A phenylalanine on a strand of dUTP diphosphatase from the Terrabacteria group lay within the site studied here, in a nonpolar patch bordered by charged helical residues and loops. The binder was a nanobody (VHH). All complexes were modeled, and the binding outcomes drawn from them were predictions rather than measurements.

Target sequence: MSKVRGFEKISINQFVKDIKITESHLKTCYANYQVPQRGTAVSAGYDFYALQNITLQPGEQIVVPTGIKAYMQPDEWLAILVRSSHGFKYNLRLMNQVGVIDADYYNNPSNEGHIFVALKNEGNRTWQVKASQAFAQGIFMKYLCVDGENPVSQQRLGGIGSTDRRG

Starting nanobody: EVQLVESGGGLVQPGGSLTLSCAASGFDFILLDMAWYRQAPGKKRELVAGIRITGYTEYMDSVKGRFTISRDNAKNSVYLQMNSLRAEDTAVYYCAAGDIFRPKEKYWGQGTLVTVSS

Structure prediction before any mutation:
């Protein structure tokens, strides 16, 4: 069956690189966390769950690893958003407003397509979530292209840790 | 725009030590995976050491145990401590940064020369 659209866990090798966790807890955490799920049958957003407890004081920023990668069609993207209640109650914001996950981010050689969520607490209240609670959401969308584009040959060349990339 | 400025290169005898520094500006440093690359004359540029935003480090085999990469997020800086230097470590060393959200985009410093010679 061909892959159309979905979420996967990153490999354990990538998990070890990106999630700070003791060796004794690694296998249990990796086995037990959930891929994003919708809250209701008609919700547009897929809830991303925290791997570990998060506490974010007013004015602080954090980059949260999700443990998740996403695949999709070439004409789609995944929008990462703050959950409405967190935005309204805590003035929780994405540092980049909307996370834009392109289809070719999946399995890139730098970080396997591991999705991170960068958050800032712009409010005056401490924001907290516990492990396994939803802390962000994602929505798959289509995008459109302008007329007359020349074909673009694009290859992910990798990021930090790739073999030699001149200029 | 991201700017990377290396310092600390120079001439050192075999067995000696050197500390390279790289100051980053023009971007939120907590979003940057950082690395040191080197290029010796006639050779390909190669990854020496990398440090992810999480603090996870990786090293090429020939420098493990001799080199240590570290980062200081308060100073927007990355460092390479080089100990037990050998003639084969002679190269121009480049600081590199990668935006974790755009890993295809990589930024480079101008390089700093390290010469290991008796």
């Amino acid at each position: 069956m061909s892959k159309v659209r979905g979420f996967e866990k990153i490999s354990i090798n990538q998990f070890v690189k990106d999630i700070k966790i003791t060796e004794s807890h690694l296998k249990t955490c990796y086995a037990n966390y959930q891929v994003p799920q919708r809250g209701t049958a008609v919700s547009a957003g897929y809830d991303f769950y925290a791997l570990q407890n998060i506490t974010l004081q007013p004015g602080e920023q954090i980059v949260v690893p999700t443990g998740i990668k996403a695949y999709m069609q070439p004409d789609e993207w995944l929008a990462i958003l703050v959950r409405s209640s967190h935005g309204f109650k805590y003035n929780l914001r994405l540092m980049n407003q909307v996370g834009v996950i392109d289809a070719d981010y999946y399995n890139n050689p730098s970080n396997e397509g591991h999705i991170f969520v960068a958050l800032k607490n712009e409010g005056n209240r401490t924001w907290q979530v516990k492990a396994s609670q939803a802390f962000a959401q994602g929505i798959f969308m289509k995008y459109l292209c302008v007329d007359g584009e020349n074909p673009v040959s694009q290859q992910r060349l990798g990021g930090i840790g790739s073999t030699d990339r001149r200029g | 725009e991201v700017q990377l400025v290396e310092s600390g290169g120079g001439l050192v005898q075999p067995g000696g030590s050197l500390t390279l520094s790289c100051a980053a500006s023009g971007f939120d440093f907590i979003l940057l995976d950082m690395a040191w690359y080197r290029q010796a004359p006639g050779k390909k540029r190669e990854l020496v050491a990398g440090i992810r935003i999480t603090g996870y480090t990786e090293y090429m085999d020939s420098v493990k145990g001799r080199f240590t990469i570290s980062r200081d997020n308060a100073k927007n800086s990355v460092y390479l401590q080089m100990n037990s230097l050998r003639a084969e470590d002679t190269a121009v060393y480049y600081c590199a940064a990668g935006d974790i959200f755009r890993p295809k985009e990589k930024y480079w410093g101008q390089g700093t020369l390290v010469t290991v010679s008796s």

Numbering ran sequentially along each chain, without an antibody scheme. In the starting design, the first running best, CDR1 met target V63, M95 and I160. CDR2 stretched from target K17 and D18 to V63 and F116, while CDR3 covered target Y105, F116 and A118.

The first mutant, R52Y in CDR2, was predicted to diminish binding sharply. The arginine had rested against target K17, despite their like charges, and hydrogen-bonded to the backbone of target S110. With tyrosine, the nanobody could not be placed reliably. A stiff ring may have been a poor substitute for a long, flexible hydrogen-bond donor.

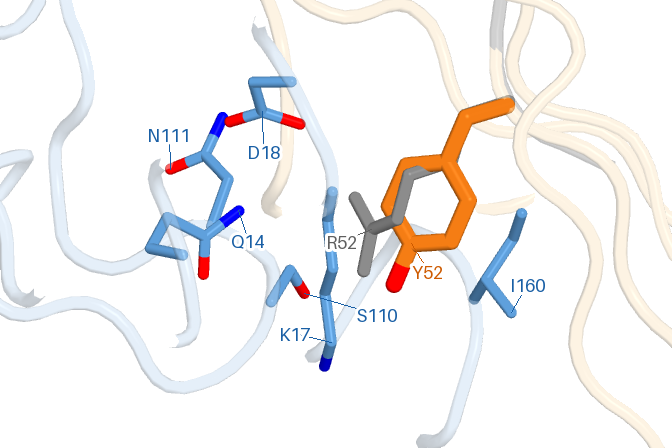
Binder R52Y, with the old side chain gray, the new one orange, and target residues including K17, D18 and S110 blue. Only one of the repeated predictions is pictured each time, with dashes for its possible hydrogen bonds; only those that persist from model to model count as bonds in the text.

Combining D33L in CDR1 with Y56R in CDR2 was computed to be strongly unfavorable. Binder D33 had touched target I160, and binder Y56 had lain against target K17. The mutant gave no dependable complex. Another positive charge near that lysine could have been repulsive, although the two changes were not separated.

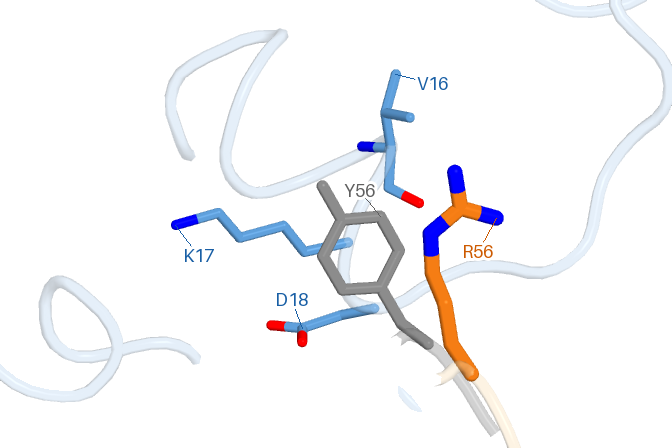
Binder Y56R beside target V16, K17 and D18.

The CDR1 changes D28I and D33L together were predicted to diminish binding. Isoleucine preserved the aspartate's contact with target M95, but leucine did not maintain the one with target I160. Elsewhere, binder L31 left target M95, while binder I100 and P103 reached target V63 and S110, respectively. Replacing both acids with nonpolar groups thus did not help, even beside nonpolar target residues.

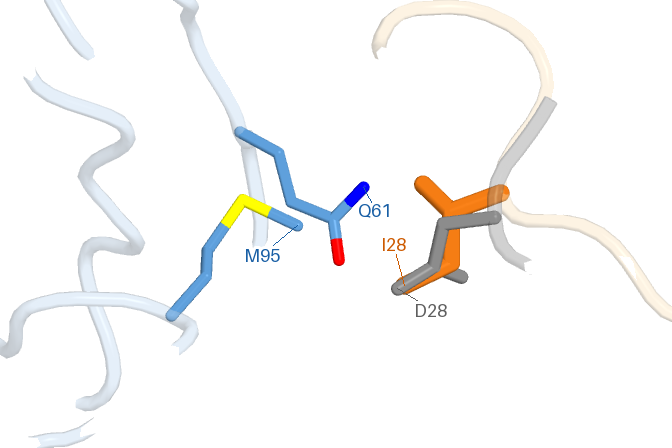
Binder D28I near target Q61 and M95.

A mutant carrying L31I in CDR1 and P103S in CDR3 was computed to be highly unfavorable. The leucine had leaned on target M95 and the proline on target Y105, and no reliable arrangement emerged without them. Removing the proline ring may have loosened CDR3, but the altered branching at binder position 31 could also have mattered.

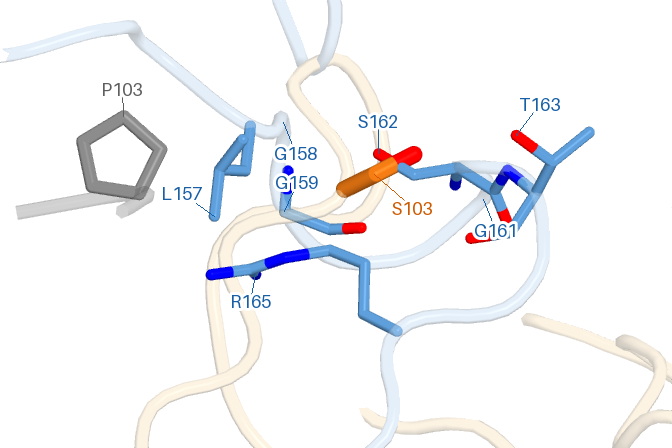
Binder P103S, laid onto the earlier design's pose, near target L157, G158, G159 and R165.

K104R in CDR3 left predicted binding essentially unchanged and was not kept. The lysine had only grazed target Q155, R156 and G158. Arginine settled against target D104, forming a salt bridge and a hydrogen bond to its backbone, while binder L31 lost contact with target M95. That loss, or the cost of removing water from charged groups, may have offset the new bonds.

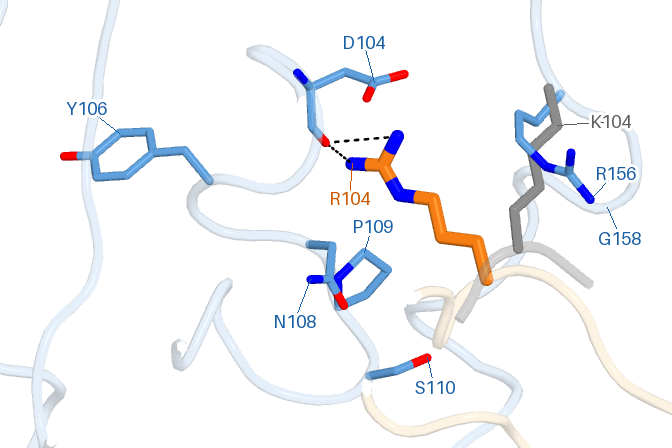
Binder K104R among target D104, N108, R156 and G158.

The CDR2 change T54Y was computed to be about neutral, so the starting design remained the running best. Threonine had hydrogen-bonded to the backbone of target K17 and touched target D18. Tyrosine instead bonded to the backbone of target V63 and lay against target P65, apparently an even exchange.

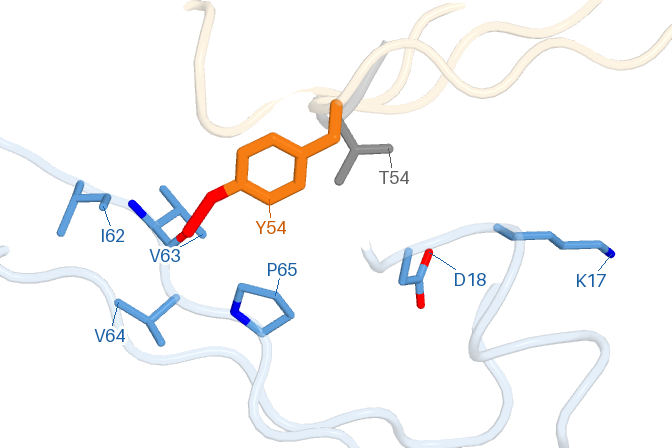
Binder T54Y with target K17, D18, V63 and P65.

Y56D in CDR2 was predicted to diminish binding severely. It removed the ring that had rested on target K17, and the model found no trustworthy placement. Although aspartate might have attracted the lysine's charge, the result suggested that a broad surface against the lysine's hydrocarbon stem mattered more.

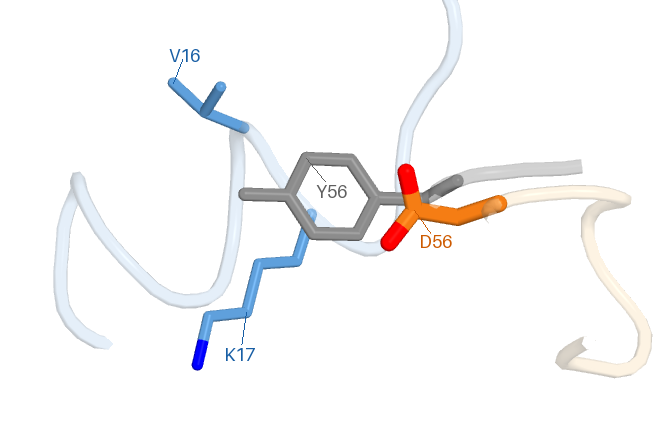
Binder Y56D next to target V16 and K17.

T54S in CDR2 was predicted to boost binding, and this mutant became the running best. Serine, which lacks threonine's methyl group, retained the hydrogen bond to the target K17 backbone and the contact with target D18. Binder L31 parted from target M95, and binder R52 lost its bond to target S110 but now formed a salt bridge with target D18. The smaller side chain may have let CDR2 settle differently, though its own contacts did not explain the gain.

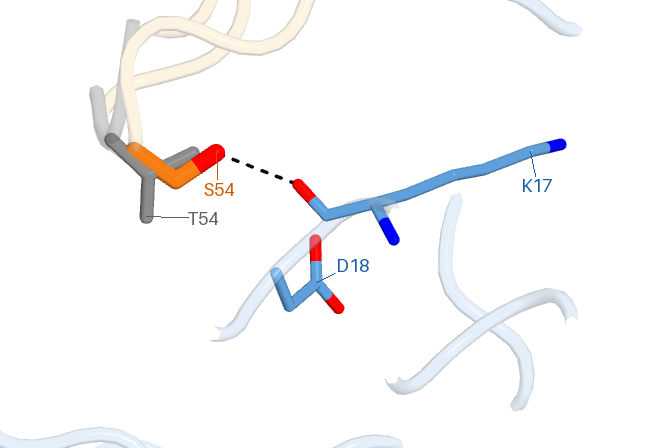
Binder T54S beside target K17 and D18.

On this background, A35M in CDR1 was computed to be very unfavorable. The alanine, which had touched target I160 in the starting design, made no consistent contact in the running best. With methionine, the binding geometry was uncertain. The longer chain may have crowded either that target loop or the nanobody's own neighboring residues.

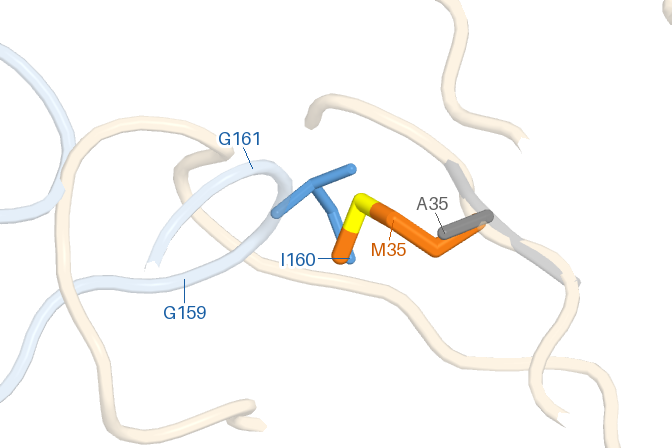
Binder A35M, superimposed on the earlier design's pose, near target G159, I160 and G161.

Introduced alongside the retained serine, R52Y was predicted to diminish binding. Tyrosine still lay against target K17 and removed the pairing of like charges, but it gave up the salt bridge to target D18. Binder D28 and I30 also lost their hold on target M95. Relief of the repulsion apparently did not cover these losses.

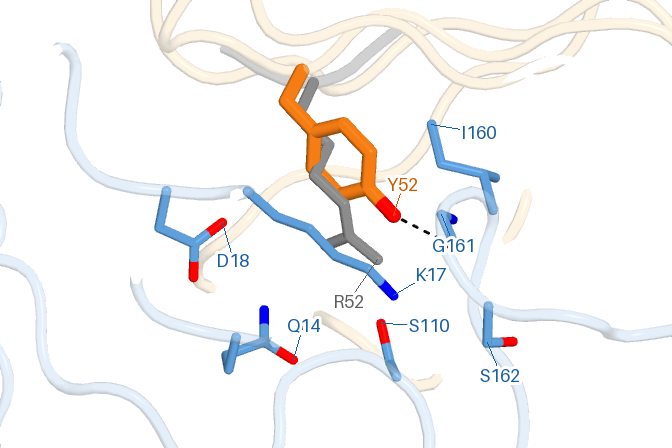
Binder R52Y with target K17, D18, S110 and I160.

Pairing S54Y in CDR2 with F101R in CDR3 was computed to be markedly unfavorable. The serine had engaged target K17 and D18, and the phenylalanine had covered target F116 and A118. No credible complex was obtained. Because tyrosine at binder position 54 had been tolerated in place of threonine, a charge on the nonpolar strand surface was the likelier cause, although losing serine probably contributed.

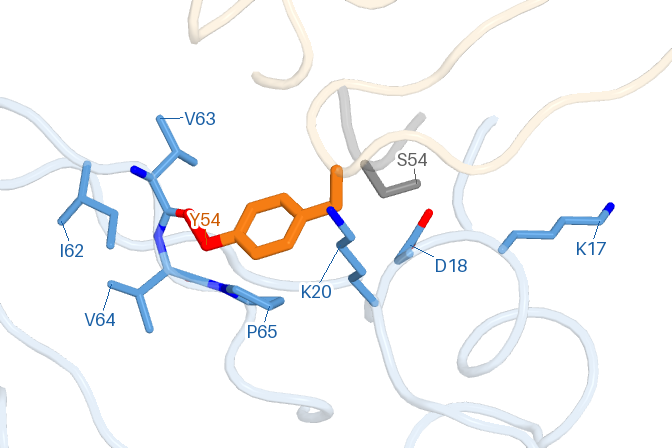
Binder S54Y near target K17, D18, V63 and P65.

The adjacent CDR3 changes K104R and E105L were predicted to boost binding, and both joined T54S in the running best. At binder position 104, the lysine had by then formed a salt bridge with target D104, whereas arginine hydrogen-bonded to that residue's backbone. The glutamate had lacked a regular partner, but leucine rested against target I160. Since K104R alone had been neutral on the starting design, this nonpolar contact plausibly supplied the gain, but E105L was never tested alone.

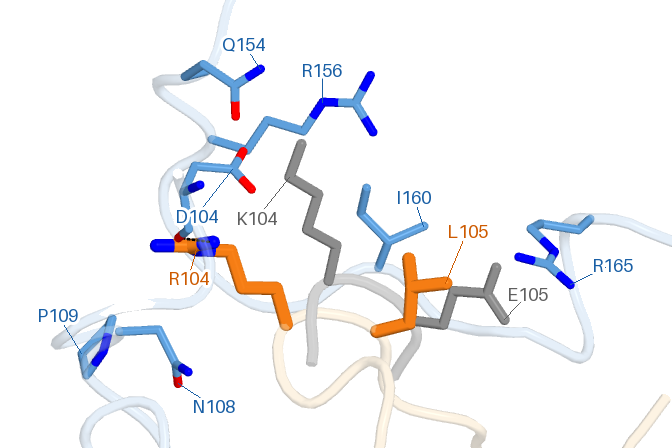
Binder K104R and E105L with target D104, N108, R156 and I160.

Applied to this running best, R52Y was computed to be strongly unfavorable. Contact with target K17 survived, but the salt bridge to target D18 disappeared and the nanobody shifted on the target. The arginine therefore appeared to help set the binder's orientation.

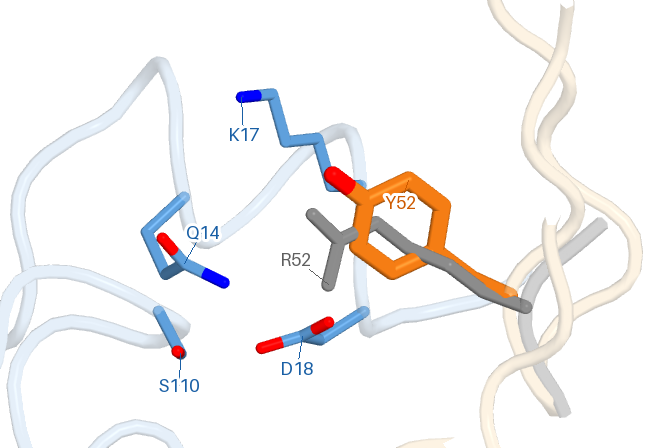
Binder R52Y beside target Q14, K17, D18 and S110.

A mutant joining I30L in CDR1 to R52Y was predicted to diminish binding greatly. Isoleucine had sat against target Q61, V63 and M95, whereas leucine merely brushed the first two. Tyrosine touched target K17 and I160 but could not replace the salt bridge. The nanobody moved, with binder S54 reaching target I19 and binder D28 leaving target M95. R52Y alone had already been very costly, so the share due to I30L was unclear.

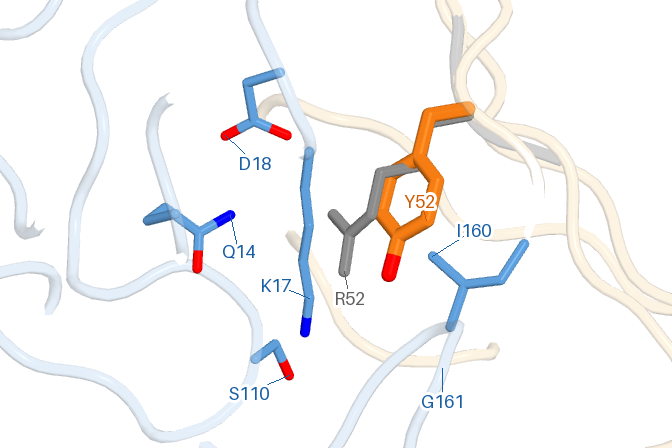
Binder R52Y among target K17, D18, I160 and G161.

L31F in CDR1 together with R52Y was computed to be unfavorable. Phenylalanine made fuller contact with target V63, M95 and A118, which leucine had only skimmed. Tyrosine again kept target K17 and lost the salt bridge. Binder D33 approached the like charge of target D18, binder S54 gained target I19, and binder D28 lost target M95. The penalty was milder than for R52Y alone on the same background, suggesting partial compensation by the phenylalanine.

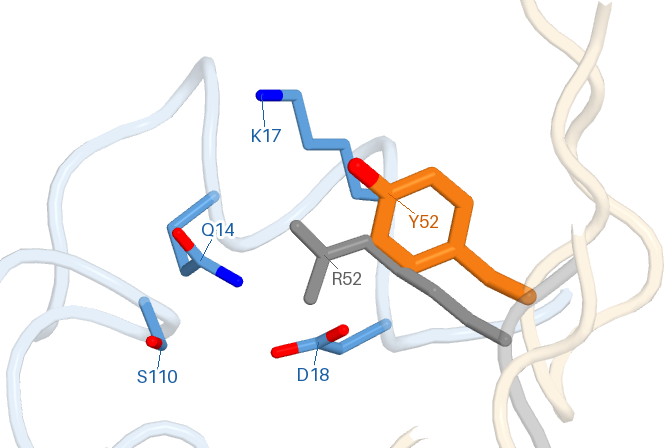
Binder R52Y near target Q14, K17, D18 and S110.

The best design overall carried T54S, K104R and E105L. It was computed to be far more favorable than the start, and its interface was modeled with moderate confidence.

Final nanobody: EVQLVESGGGLVQPGGSLTLSCAASGFDFILLDMAWYRQAPGKKRELVAGIRISGYTEYMDSVKGRFTISRDNAKNSVYLQMNSLRAEDTAVYYCAAGDIFRPRLKYWGQGTLVTVSS

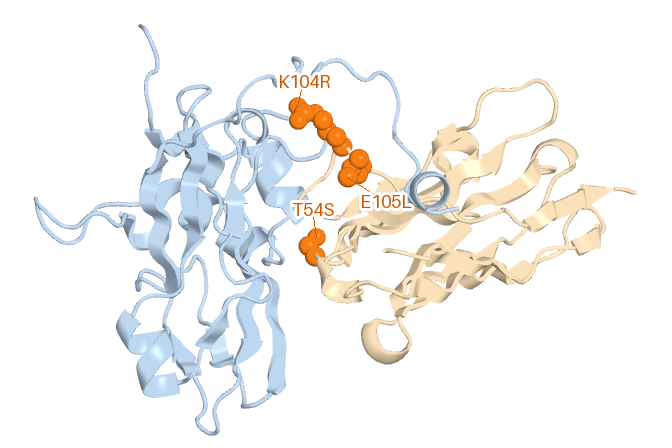
The final complex, with the target pale blue, the binder pale orange, and the T54S, K104R and E105L side chains as orange spheres.

The predictions favored nonpolar cover for target V63, M95, F116 and A118, supplied by binder I30, I53, I100 and F101. Around target K17 and D18, they favored a CDR2 with arginine at 52 for polar bonding, a small hydroxyl side chain at 54 and an aromatic ring at 56. In CDR3, the preferred design kept proline at 103 against target Y105 and S110, and paired arginine at 104, bonded to the target D104 backbone, with leucine at 105 against target I160.

The predictions argued against tyrosine at binder position 52, aspartate at 56 and the bulk of methionine at 35. Leucine at binder position 33, arginine at 56 or 101 and serine at 103 were also suspect, although each was seen only together with another change.